# Nanobody mutations against a Gfo/Idh/MocA family protein from Alphaproteobacteria

Target sequence: MTTWGLIGASTIAAEHMIGAFRSNGGQITSVLSADAERAERYAEAHGITRGMTSLEEMLADPGLDAVYISTTNEKHFAQAMAAIAAGKHVLCEKPLATTIGDA

Starting nanobody, numbered sequentially like the target: QVQLVESGGGLVQTGGSLRLSCAASGRTFSISRIGWFRQAPGKEREFVSSINWSRGRTFYANSVKGRFTISRDNAKNTVYLQMNSLKAEDTAVYYCAALTKKYYFARLAEDYDYWGQGTQVTVSS

Predicted starting complex, target first:
């Protein structure tokens, strides 16, 4: 069973990825948002074990296997690198601007 | 370091009420959340309710929603659990616990760093 953390309390994750991870036998134990209230409400609404604002605390969990990054700004690279350095698998949502330019 | 002391447990009849208190002392500025958990004999410790220390946002297990109310008195560093419409299924040792990590939502007992000694609640039919 793969244990996921969500970096970003995003609508895209709620509409598509939470369901997909759970359908494949995964579980989602944490969600990260810079806004504490958003992290709290999102975790409650989606049955996620923990809502938090610290990437360092999320990545320090030895039970965490993988992260899904759904932030839409320049933070993707730094967040992905931090997760890789912590030994976590990384799945990133592509930025819209990058997707449009590359398409 | 945080110290937690529960009080207010006892024996009540079905349909009755009790108010539990959790007095926090020590490094209370480091608390992000206070939770109540309960454990019946032979069962795992289960989440009951929690309150965010600074913002006061509350959460409840489905089994207690509408019957239990958690609150905080900021001046007293005390968290209360008002338990109404008590049922036999509510019989357990009740524990308060403090989370000092910056989790703004957490339901698992293993996430909580400091624990009280527990107070017995017994609901007789």
């Amino acid at each position: 069973m793969t244990t996921w953390g969500l970096i970003g309390a995003s609508t895209i994750a709620a509409e598509h990825m939470i369901g997909a991870f759970r359908s494949n036998g995964g579980q989602i134990t944490s969600v990260l948002s810079a806004d504490a209230e958003r992290a709290e409400r999102y975790a409650e609404a989606h049955g996620i074990t923990r809502g938090m604002t610290s990437l360092e605390e999320m990545l320090a969990d030895p039970g965490l296997d993988a992260v899904y990054i759904s932030t839409t700004n320049e933070k993707h690279f730094a967040q992905a690198m931090a997760a890789i350095a912590a030994g976590k698998h990384v799945l990133c949502e592509k930025p819209l601007a990058t997707t449009i330019g590359d398409a | 370091q945080v110290q937690l002391v529960e009080s207010g447990g006892g024996l009540v009849q079905t349909g009755g009420s009790l108010r539990l208190s959790c007095a926090a002392s020590g490094r209370t500025f480091s608390i992000s959340r206070i939770g109540w958990f309960r454990q019946a004999p032979g069962k795992e410790r289960e989440f009951v309710s929690s309150i965010n220390w600074s913002r006061g946002r509350t959460f409840y297990a489905n089994s207690v929603k509408g019957r239990f109310t958690i609150s905080r008195d900021n001046a007293k560093n005390t968290v209360y659990l008002q338990m109404n419409s008590l049922k036999a299924e509510d019989t357990a040792v009740y524990y308060c616990a403090a989370l000092t990590k910056k989790y703004y939502f957490a339901r698992l007992a293993e996430d909580y760093d400091y624990w009280g000694q527990g107070t017995q609640v017994t609901v007789s039919s």

All structures and outcomes reflect a computational view of the interface, not laboratory measurements.

## Round 1: L108N

With L108N in the binder, predicted binding goes down. L108, in CDR3, packs against target T49, whereas the asparagine variant has no reliable pose. Losing that nonpolar contact may matter in this background. The starting design remains the current lead.

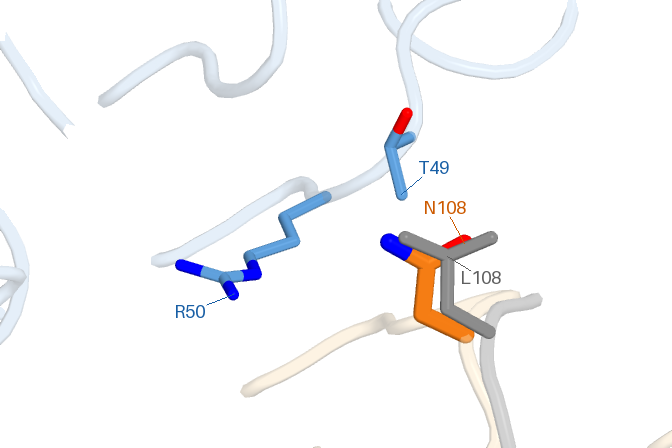
L108N beside target T49 and R50, with the old side chain gray, the new one orange and target residues blue. Only one of the repeated predictions is pictured each time, with dashes for its possible hydrogen bonds; some don't hold up in repeat predictions, and the text doesn't count them.

## Round 2: T100D

For predicted binding, T100D is strongly beneficial. Neither side chain at this CDR3 position makes steady contact with the target. Elsewhere, binder R57 loses both its salt bridge to target E40 and its like-charge approach to R41. The contacts do not clearly explain the gain, which may be indirect. T100D is carried forward.

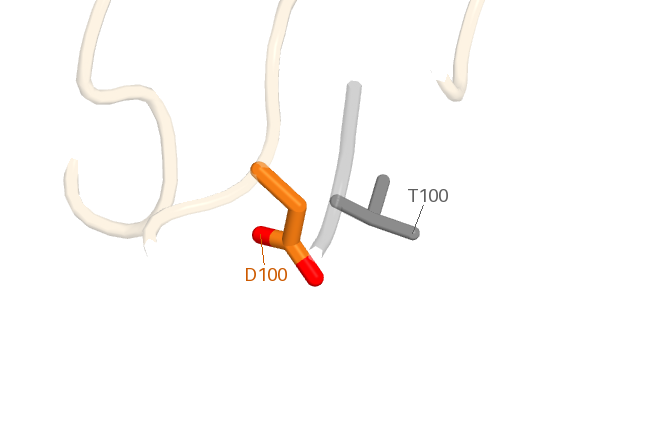
T100D, with no target residue near enough to draw.

## Round 3: L108G/D111G

With L108G/D111G in place, the target is predicted to be engaged far worse than by the current lead. In CDR3, L108 rests on target T49, and D111 packs and forms a salt bridge with R50. Glycines remove both side chains, and no dependable pose remains. The two effects cannot be separated.

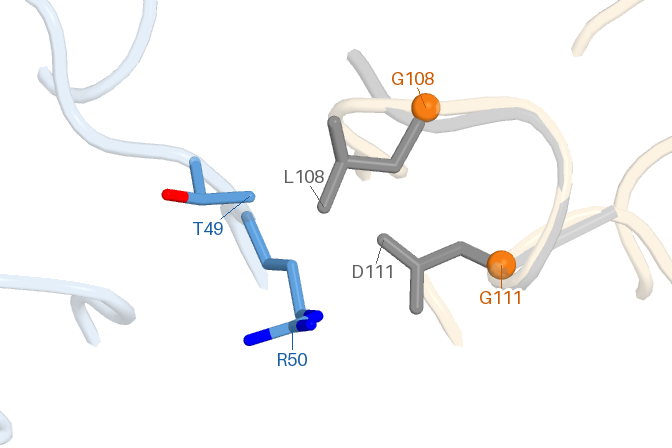
L108G/D111G laid onto the earlier pose, with target T49 and R50.

## Round 4: A106Y

Variant A106Y shows a large loss in computed affinity. A106, in CDR3, only grazes target T49, and the tyrosine variant cannot be placed with confidence. There may be too little room for a ring.

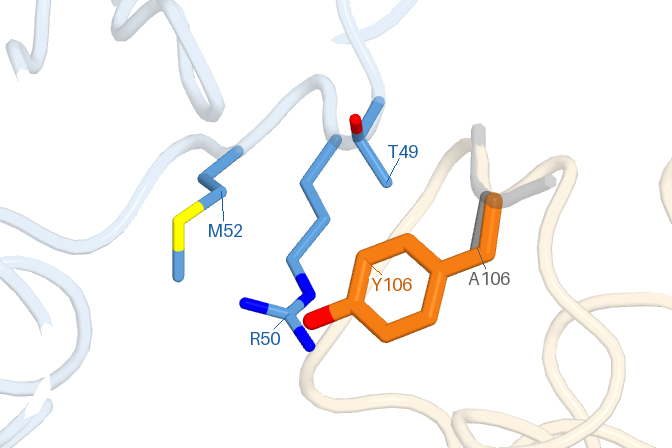
A106Y with target T49, R50 and M52.

## Round 5: Y103W/F105V

The modelled binding of Y103W/F105V is much weaker than that of the current lead. In CDR3, Y103 lies against target R50 and M52, while F105 covers helical E40, A43 and E44 and forms a backbone hydrogen bond with G51. Enlarging one ring and removing the other leaves the pose uncertain, and either mutation could be responsible.

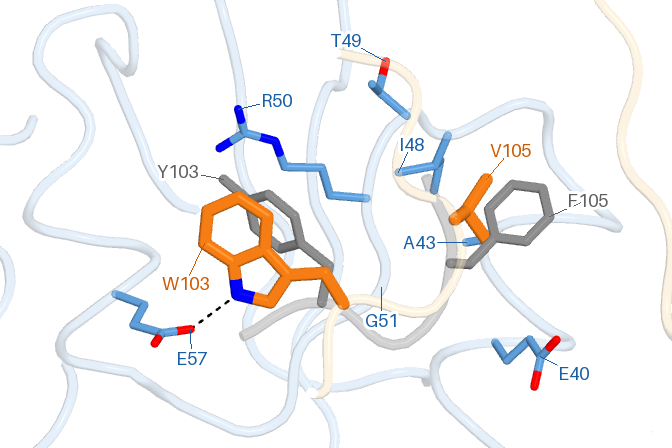
Y103W/F105V with target residues including E40, A43, R50 and G51.

## Round 6: Y103I

Y103I is predicted to bind far more loosely than the current lead. Isoleucine retains the packing on target R50 but loses M52, and binder R57 again approaches the like-charged target R41. A flat ring probably spans R50 and M52 better than a short, branched side chain.

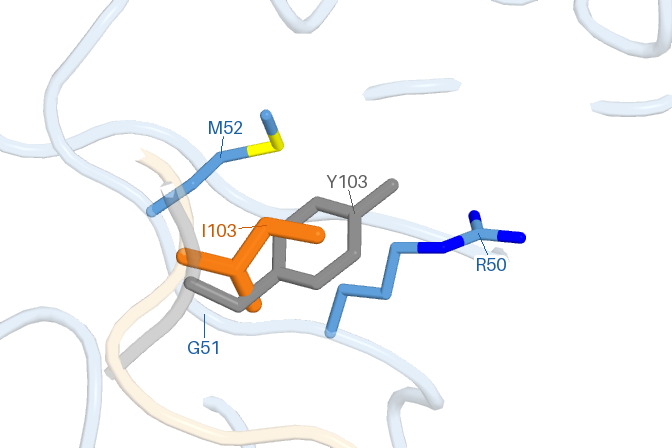
Y103I with target R50, G51 and M52.

## Round 7: A106I/D111N

When A106I/D111N is introduced, predicted binding falls sharply. The variant has no trustworthy pose. Isoleucine adds bulk beside target T49, and asparagine removes the charge that pairs with R50. Crowding, lost attraction or both could account for the result.

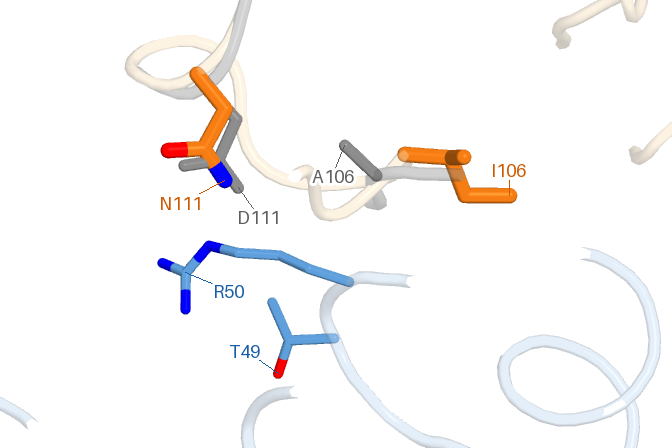
A106I/D111N laid onto the earlier pose, with target T49 and R50.

## Round 8: R57A

For predicted binding, R57A is roughly neutral. In the current lead, R57 of CDR2 packs on target E40 and R41 and forms a salt bridge with E44. Alanine merely brushes E40. However, binder R55 gains a salt bridge to E40, and binder R107 gains hydrogen bonds to the backbone of A43 and E44, which may compensate. The current lead keeps R57.

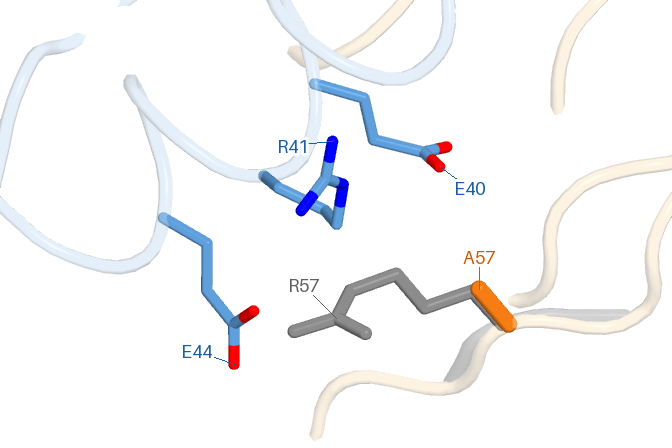
R57A with target E40, R41 and E44.

## Round 9: A106H

With A106H, the target is predicted to be held far less well than by the current lead. The light touch of alanine on target T49 gives way to an uncertain pose. Together with the tyrosine and isoleucine variants, this suggests that position 106 needs to stay small.

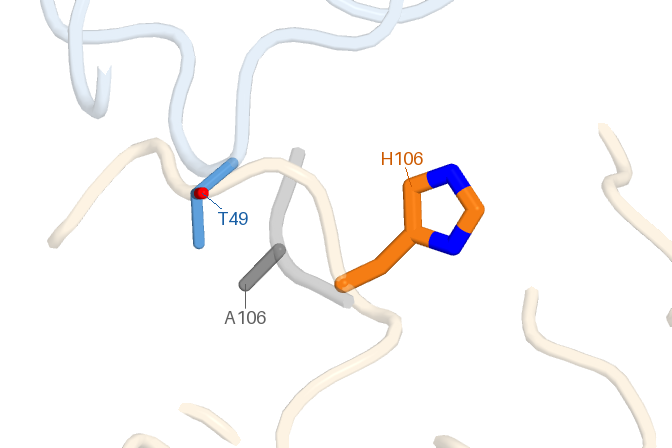
A106H with target T49.

## Round 10: R33I

Variant R33I shows a steep drop in computed affinity. R33, in CDR1, forms a salt bridge with target E40, whereas isoleucine makes no lasting contact. Binder N52 also loses its hydrogen bond and packing with E40. Binder R57 shifts from R41 to E37 and E40, and binder F59 gains packing on E40, but these contacts apparently cannot replace those lost.

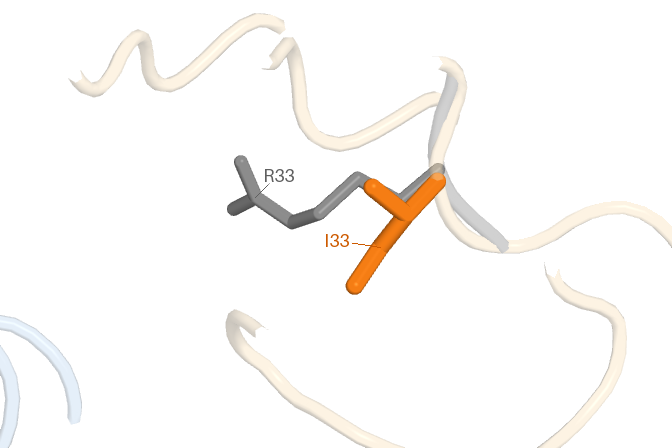
R33I with the old binder laid onto the new pose and no target residue near enough to draw.

## Round 11: F59Y/L108N

The modelled binding of F59Y/L108N is stronger than that of the current lead. In CDR2, F59 packs on target E44. Tyrosine keeps that contact and adds packing and a hydrogen bond with E40, a carboxylate well suited to its hydroxyl. N108 only skims T49, where leucine packed. Binder R107 gains hydrogen bonds to the backbone of A43 and E44, while binder R57 loses its salt bridge to E44.

Since L108N alone is unfavorable in the starting design, F59Y is a plausible source of the gain, but it is never tested alone. Both mutations join T100D in the current lead.

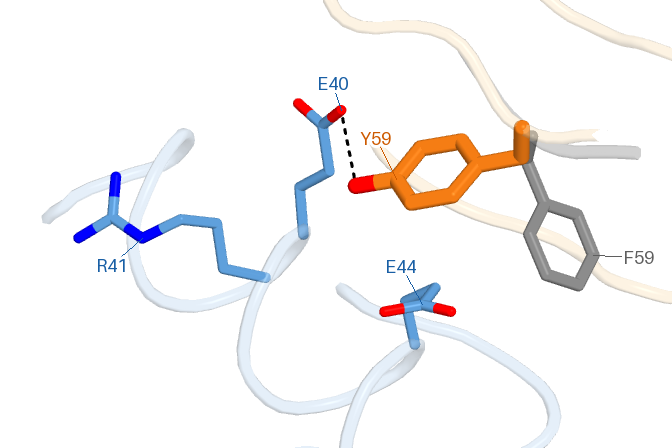
F59Y with target E40, R41 and E44.

## Round 12: Y103I

In this background, Y103I is predicted to bind much more loosely than the current lead. As in round 6, packing on target R50 survives and packing on M52 disappears. The repetition supports the inference that tyrosine's reach to M52 matters.

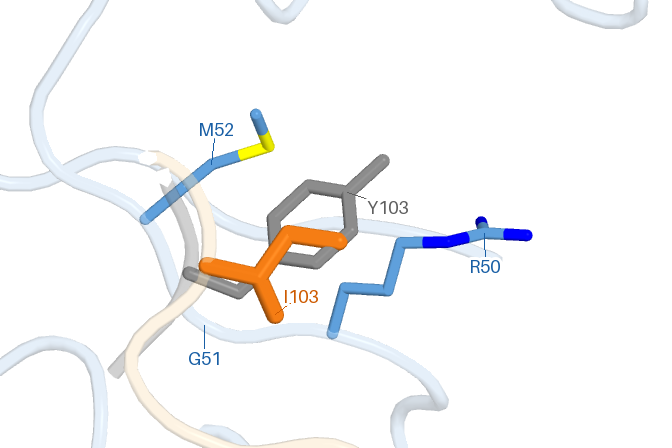
Y103I with target R50, G51 and M52.

## Round 13: D111E

If the binder carries D111E, predicted binding decreases. Glutamate packs and forms a salt bridge with target R50 just as aspartate does, so the contacts do not explain the loss. The longer, more flexible side chain may fit less well. D111 is retained.

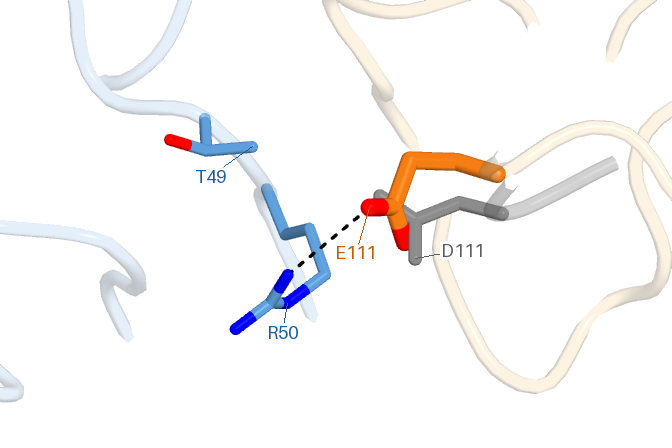
D111E with target T49 and R50.

## Round 14: Y59K

For predicted binding, Y59K is detrimental. Lysine exchanges the tyrosine's hydrogen bond to target E40, and its packing on E40 and E44, for a salt bridge to E44. Binder R57 also pairs with E44, while binder R107 loses its hydrogen bonds to the backbone of A43 and E44. Additional charge pairing seems a poor substitute for the ring and hydroxyl.

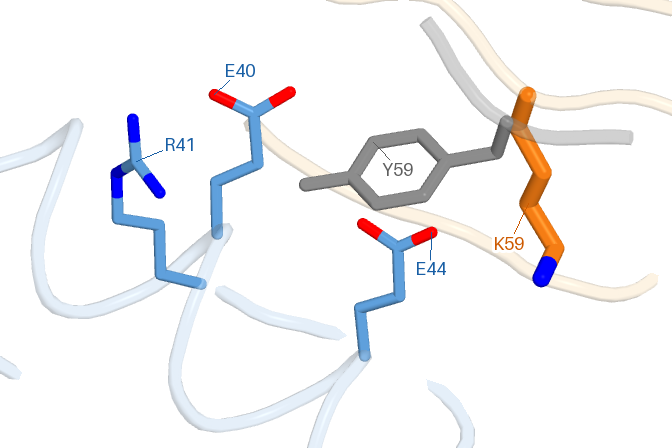
Y59K with target E40, R41 and E44.

## Round 15: R33L/N52Y

With R33L/N52Y in place, modelled engagement of the target is far poorer than with the current lead. Target E40 normally receives a salt bridge from binder R33 and a hydrogen bond from N52 in CDR2. Leucine removes the charge, tyrosine replaces a compact amide, and no convincing pose emerges. The outcome agrees with R33I but does not isolate N52Y.

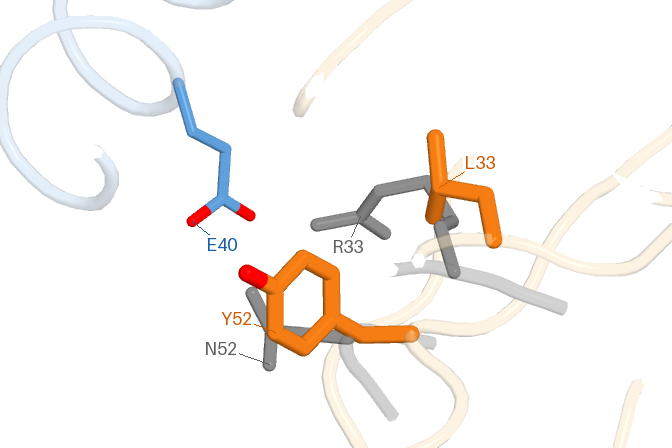
R33L/N52Y with target E40.

## Round 16: R57S

Variant R57S shows a loss in computed affinity. Serine gives up the arginine's packing on target R41 and forms a hydrogen bond with E40 instead. Because alanine is tolerated in an earlier background, the value of R57 may depend on its neighbors. The current lead is unchanged.

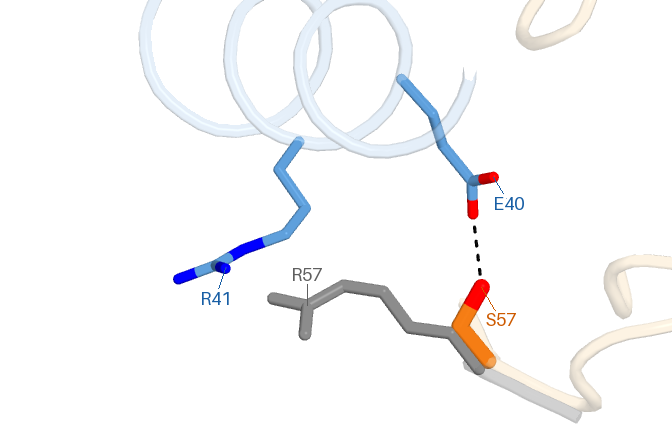
R57S with target E40 and R41.

## Round 17: Y103Q/Y104K

The modelled binding of Y103Q/Y104K is far weaker than that of the current lead. Y103 covers target R50 and M52, while its CDR3 neighbor Y104 packs on A36 and T53 and forms a backbone hydrogen bond with G51. With flexible polar side chains replacing both rings, the pose is unresolved. Lost aromatic packing is a likely cause, though neither mutation is isolated.

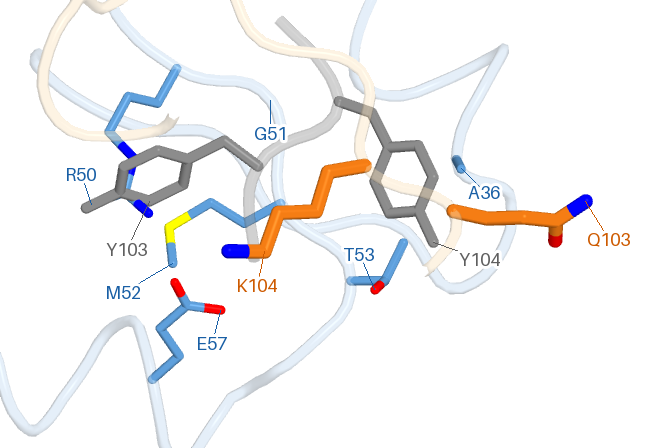
Y103Q/Y104K with target residues including A36, R50, M52 and T53.

## Round 18: Y59H

Y59H is predicted to bind more loosely than the current lead. Histidine packs and forms a hydrogen bond with target E44 but loses the tyrosine's contacts with E40. As with lysine, engaging E44 alone appears less favorable than spanning both glutamates.

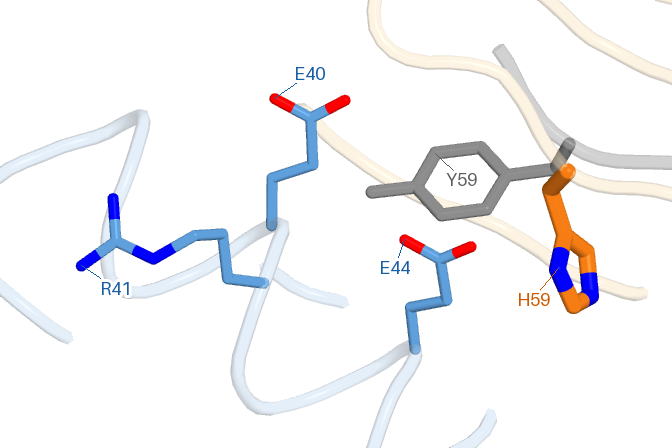
Y59H with target E40, R41 and E44.

## Final design and target preferences

The best design overall is F59Y/T100D/L108N. It is predicted to bind far better than the starting nanobody, with moderate confidence in the modelled interface.

Final sequence: QVQLVESGGGLVQTGGSLRLSCAASGRTFSISRIGWFRQAPGKEREFVSSINWSRGRTYYANSVKGRFTISRDNAKNTVYLQMNSLKAEDTAVYYCAALDKKYYFARNAEDYDYWGQGTQVTVSS

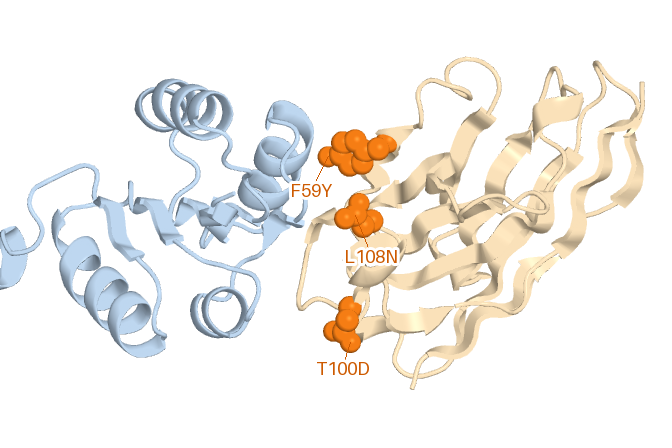
The final complex, with the target pale blue, the binder pale orange and side chains that differ from the start as orange spheres.

At the target's acidic helix, the predictions favor surrounding E40 with complementary binder groups: positive R33, the amide of N52 and the hydroxyl of Y59, whose ring also covers E44. Binder R55 pairs with nearby E37.

Along the target's R50–M52 strand, they favor retaining the binder's aromatic stretch, with Y103 across R50 and M52, and Y104 and F105 bonded to G51 through the backbone. Binder R107 adds hydrogen bonds to the target backbone at A43, E44, I48 and T49. The short acidic D111 suits target R50, and D100 is favored despite making no steady contact.

The predictions disfavor bulk at binder position 106, nonpolar replacements for R33, isoleucine at 103, lysine or histidine at 59, and glutamate at 111. Changes at 57 and 108 are best judged in context, and a new salt bridge or hydrogen bond does not by itself improve predicted binding.